The target was a bacterial CENP-V/GFA domain-containing protein.

Target sequence: MQIDGQCHCGAVTYQAEIDPGRVSICHCTDCQALTGSPYRVTVICAAEQVRLTHGVPKVYGKRGDNGRIRFQHFCGDCGSPLFTSGEDGGPDDWGIRWGSIRQRGELTPRRQVWRRSAAHWVNDLGGLPARLMD

Starting nanobody, numbered sequentially along the chain: QVQLVESGGGLVQAGGSLRLSCAASGSISNIVMEGWYRQAPGKQRELVAAITIDGDIHYADSVKGRFTLSRDNAKNTVYLQMNSLKPEDTAVYYCNVFSGRAYWGQGTQVTVSS

All structures and binding effects were predicted by computation, and none was measured.

The first round applied V32I, I53L, D54S and F98M to the starting nanobody, the initial baseline, and predicted affinity decreased sharply. The variant could not be placed reliably on the target. Binder Asp54 had formed a salt bridge with target Lys58, which serine cannot keep, while binder Val32, Ile53 and Phe98 had all made nonpolar contacts. No single mutation could be blamed.

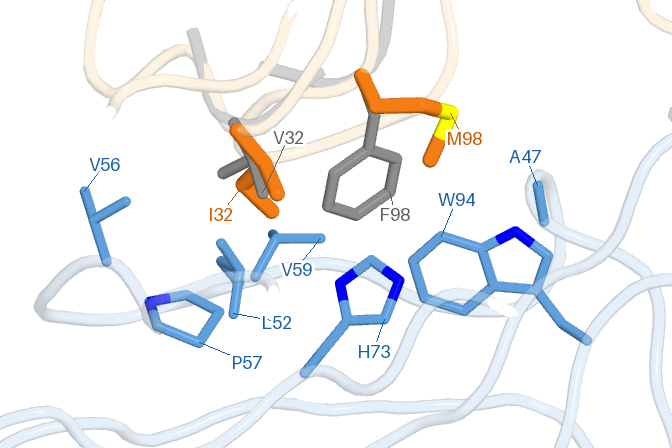
V32I and F98M near target Val56, Leu52 and Trp94, with old side chains gray, new ones orange and target residues blue. The close-ups each come from a single predicted structure, whose polar contacts are dashed; only those that persist from model to model count as bonds in the text.

H58Y and G100R, in round two, also caused a large decrease in predicted affinity and left the binding mode uncertain. Binder His58 had rested against target Gly61, Ile69 and Phe71, and binder Gly100 had shared a backbone hydrogen bond with target Leu52. Arginine at position 100 may have been repelled by the adjacent target Arg51.

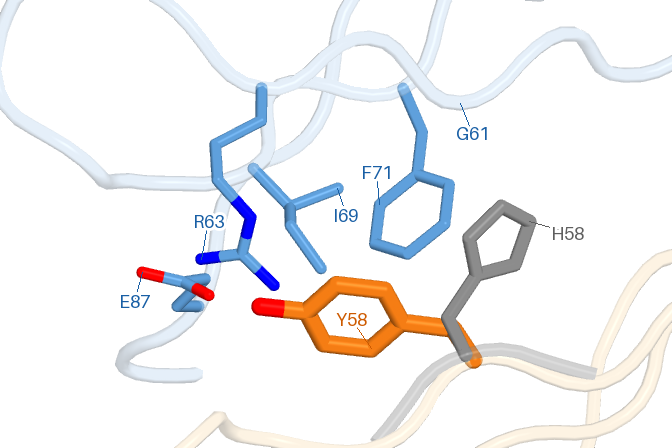
H58Y overlaid on the baseline pose, near target Gly61, Ile69 and Phe71.

Round three paired M33I with H58Y, and predicted affinity fell steeply. No dependable complex emerged. The flexible binder Met33 had reached target Val59 and Phe71, a patch that the shorter, branched isoleucine might fill poorly.

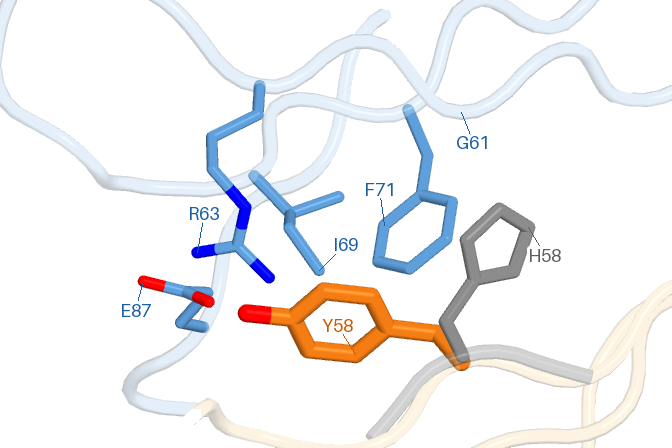
H58Y from round three, laid onto the baseline pose beside target Ile69 and Phe71.

With N30R, F98G, G100P and R101M, predicted affinity again decreased greatly. The new contacts were uncertain, but glycine removed the binder ring that had lain against target Leu52 and Trp94. Proline, which lacks an amide hydrogen, may also have disrupted the backbone pairing with target Leu52.

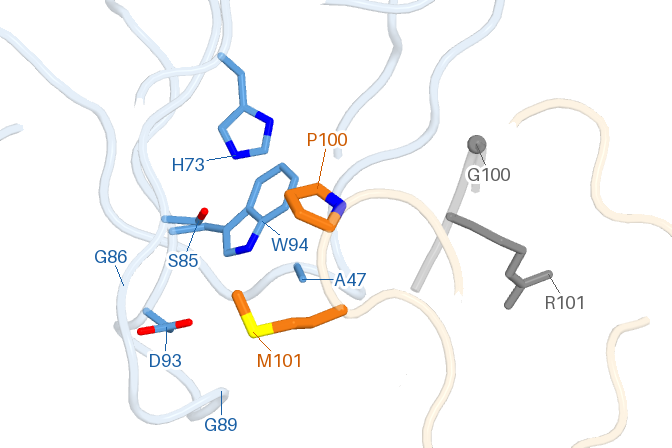
G100P and R101M overlaid on the baseline pose, with target Ala47, His73 and Trp94.

Round five combined H58S and F98M, lowering predicted affinity substantially. The pose was unresolved. Each mutation removed a ring from the interface, one facing target Ile69 and Phe71 and the other target Leu52 and Trp94, so lost packing was a plausible cause.

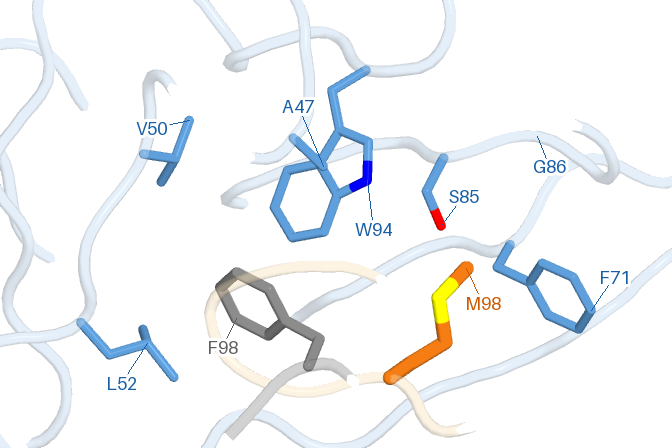
F98M near target Leu52 and Trp94.

M33Y and A102W followed, with a steep decrease in predicted affinity and no trustworthy placement. Binder Met33 had contacted target Val59 and Phe71, and binder Ala102 had fitted against target Ala47 and Glu48. Either site may have lacked room for a large aromatic group.

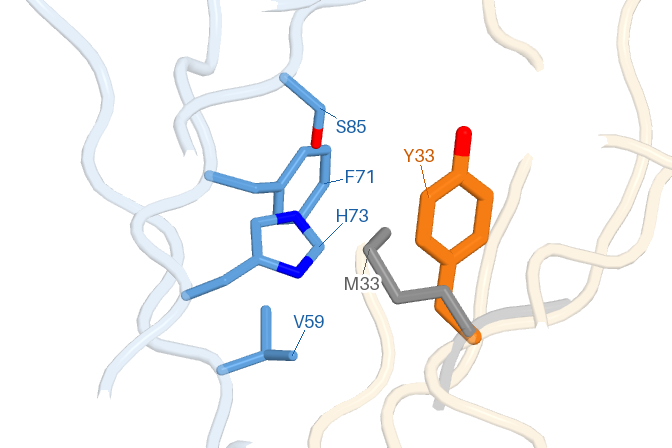
M33Y laid onto the baseline pose near target Val59, Phe71 and His73.

In round seven, V32L, T52L, I53Q and F98Y decreased predicted affinity markedly. The first two enlarged binder side chains at target Val56 and Val59, respectively, while the others brought polar groups to largely nonpolar contacts. Without a reliable structure, crowding and polarity both remained possible explanations.

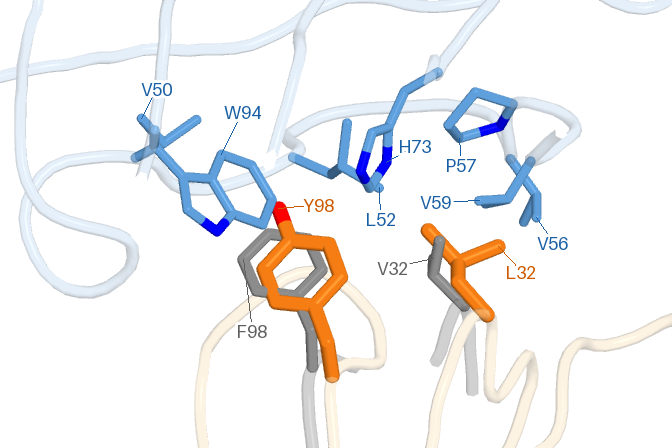
F98Y and V32L with target Leu52, Trp94, Val56 and Pro57.

Round eight introduced D54L, H58L, G100E and R101E, and predicted affinity dropped far below the baseline, still the starting design. The binding geometry could not be established. Leucine at binder position 54 could supply neither the salt bridge to target Lys58 nor the hydrogen bond to the target Val59 backbone, which may have contributed.

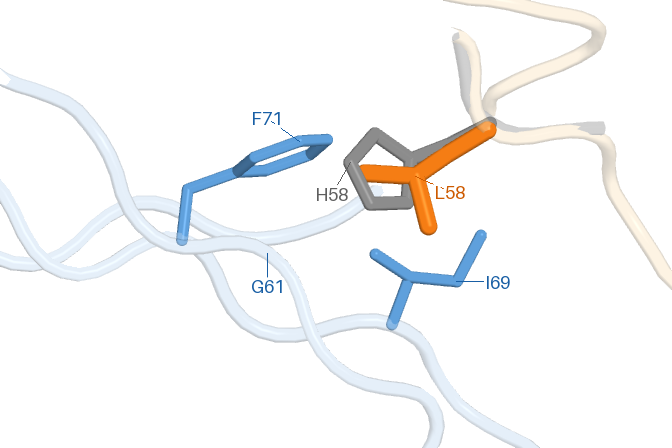
H58L beside target Gly61, Ile69 and Phe71.

Round nine combined H58Y and A102T, and predicted affinity increased. Binder Tyr58, in CDR2, retained the packing against target Gly61, Ile69 and Phe71 and added a hydrogen bond to the Gly61 backbone. A ring tipped with a hydroxyl appeared to suit this mix of nonpolar side chains and exposed backbone. Binder Thr102 touched target Ala47 but no longer Glu48. Elsewhere, binder Phe98 gained contact with target His73, binder Thr52 lost target Phe71, and binder Asp54 lost its hydrogen bond to target Val59.

Both mutations entered the baseline, although neither was tested alone. The result suggested that G100R and M33I, rather than the tyrosine, had driven the losses in rounds two and three.

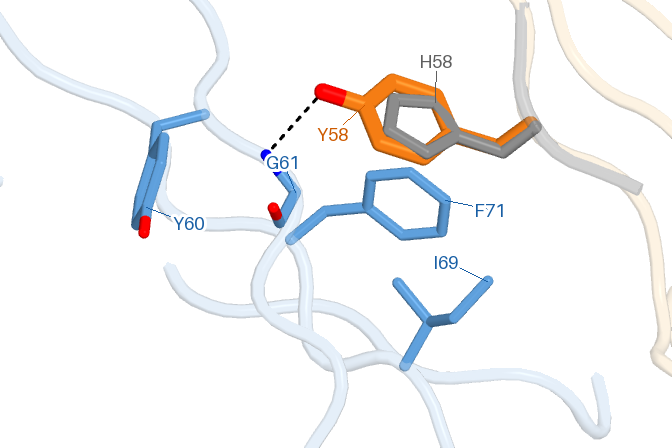
H58Y with target Gly61, Ile69 and Phe71.

I28V, I53R, S99T and R101L came next and increased predicted affinity further, so all four were carried forward. Binder Leu101, in CDR3, lay against target Arg51, whereas the arginine it replaced had only grazed target Val50. Removing a positive charge near Arg51 may have helped. Binder Arg53 kept little of the isoleucine's contact with target Val56, and binder positions 28 and 99 made no steady contact before or after. Binder Leu47 and Ala50 gained packing against target Ile69 and Phe71, respectively. The benefit could not be assigned to one mutation.

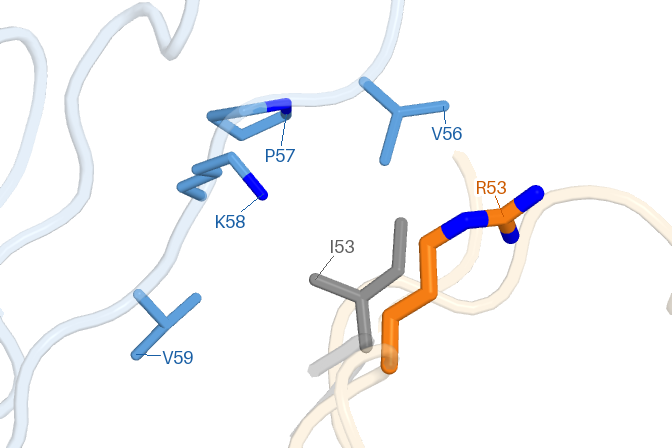
I53R near target Val56 and Lys58.

On this new baseline, T52V, Y58W, F98D and L101K produced a large decrease in predicted affinity, with no well-defined complex. Tryptophan lacked the hydroxyl of binder Tyr58, aspartate put a charge where binder Phe98 had met nonpolar surface, and lysine restored a positive charge near target Arg51. Any of these could have mattered.

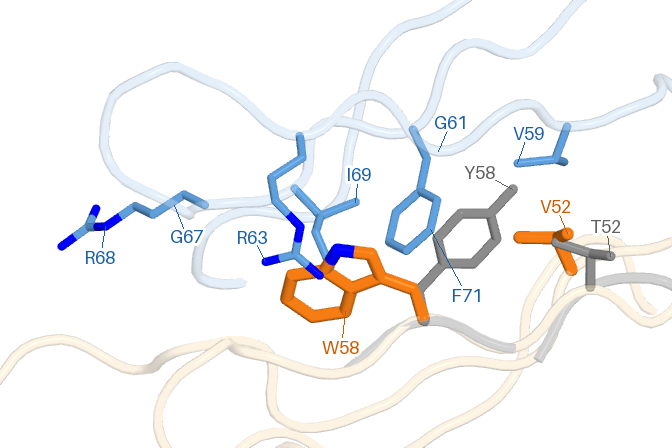
Y58W and T52V overlaid on the baseline pose, with target Val59, Gly61 and Phe71.

Round twelve tested N30F, Y58I, G100V and T102V, and predicted affinity decreased sharply. Binder Ile58 kept the tyrosine's packing partners but lost the hydrogen bond to target Gly61. Binder Phe30 and Val102 still touched target Val56 and Ala47, respectively, while binder Val100 kept the backbone bond to target Leu52 and added contact with Arg51. The lost hydrogen bond may have contributed, but the contacts did not fully explain so large a drop.

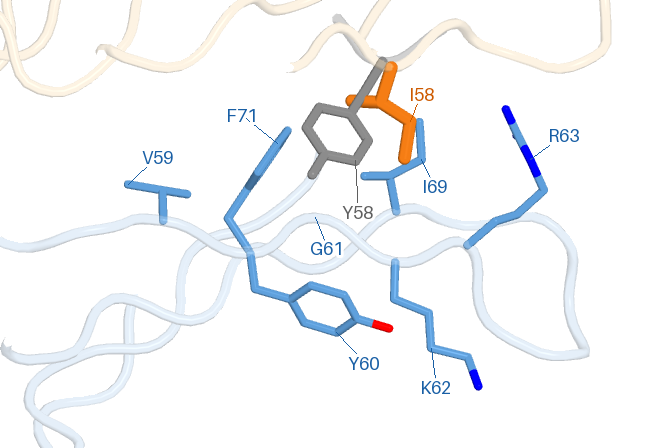
Y58I beside target Gly61, Ile69 and Phe71.

When T52V and F98D were tried as a pair, predicted affinity fell greatly. Binder Val52 preserved the contact with target Val59, but binder Asp98 lost target Leu52 and His73 and only brushed Trp94. Binder Ala50 also lost target Phe71, while binder Arg53 made firmer contact with target Val56. Replacing a ring with a short, charged side chain in a hydrophobic site was the likeliest cause, though it was not isolated.

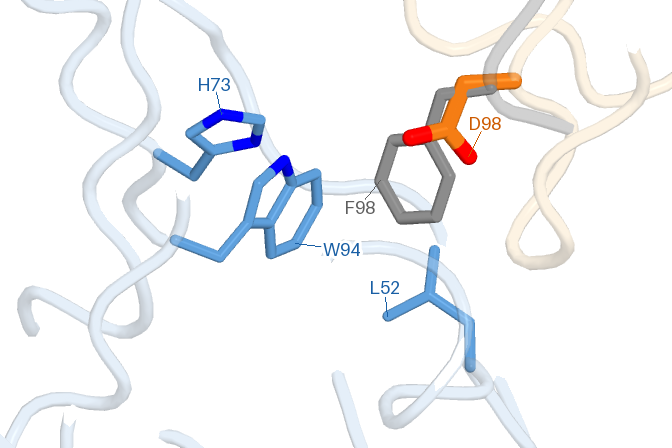
F98D with target Leu52, His73 and Trp94.

Y58L and G100T, in round fourteen, decreased predicted affinity, though less severely. Like isoleucine, binder Leu58 maintained packing without the hydrogen bond to target Gly61. Binder Thr100 kept the backbone pairing with target Leu52 and reached Arg51. The added packing apparently did not offset the loss of the tyrosine, of glycine's backbone freedom, or of both.

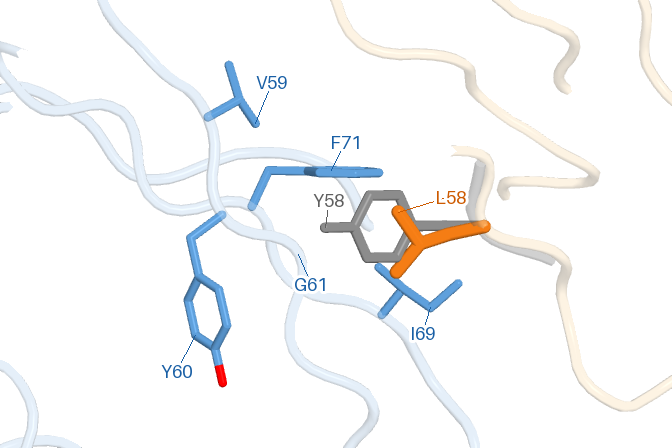
Y58L near target Gly61, Ile69 and Phe71.

Round fifteen brought R53E, Y58R, Y59D and F98L, and a large decrease in predicted affinity followed. The nanobody adopted a different pose, in which its Arg58 formed salt bridges with target Glu87 and Asp88 but sat near the like-charged Arg68. Binder Glu53 and Asp59 made no steady contacts, and the bond from the binder Tyr59 backbone to target Arg63 was gone. Binder Leu98 met target Phe71 instead of Leu52, His73 and Trp94. The new salt bridges seemingly could not replace the original interface.

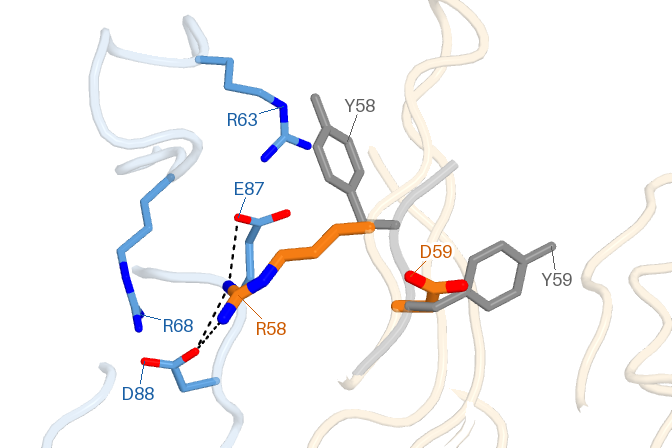
Y58R and Y59D with target Arg63, Arg68, Glu87 and Asp88, the baseline binder laid onto the new pose.

The best design was that of round ten, carrying I28V, I53R, H58Y, S99T, R101L and A102T. Its predicted affinity was far above that of the start, and its interface was modelled with confidence.

Final sequence: QVQLVESGGGLVQAGGSLRLSCAASGSVSNIVMEGWYRQAPGKQRELVAAITRDGDIYYADSVKGRFTLSRDNAKNTVYLQMNSLKPEDTAVYYCNVFTGLTYWGQGTQVTVSS

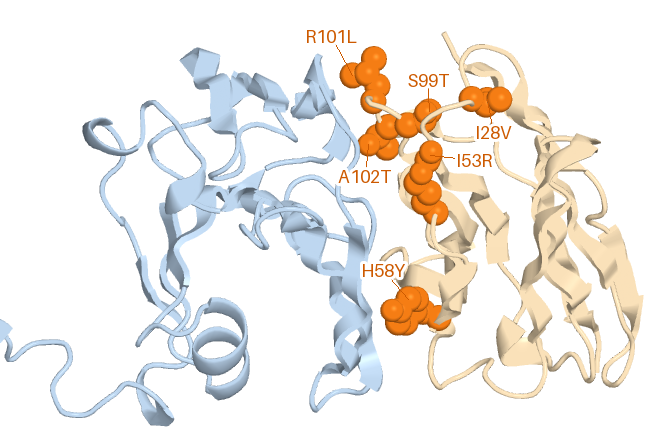
The final complex, with the target pale blue, the binder pale orange and side chains that differ from the start as orange spheres.

Overall, the predictions favored a binder with two aromatic anchors: Tyr58, which covered target Ile69 and Phe71 and hydrogen bonded to Gly61, and Phe98, set against target Leu52, His73 and Trp94. Around them, the favored binder kept flexible Met33 at target Val59 and Phe71, acidic Asp54 and Asp61 opposite target Lys58 and Arg63, and Gly100 paired with the backbone of target Leu52. It placed uncharged Leu101 beside target Arg51 and compact Thr102 against target Ala47. Because mutations always came in groups, these preferences remained inferences. The predictions argued against replacing either anchor, especially with a charged residue, and against substituting Gly100 or adding bulky rings at binder positions 33 and 102.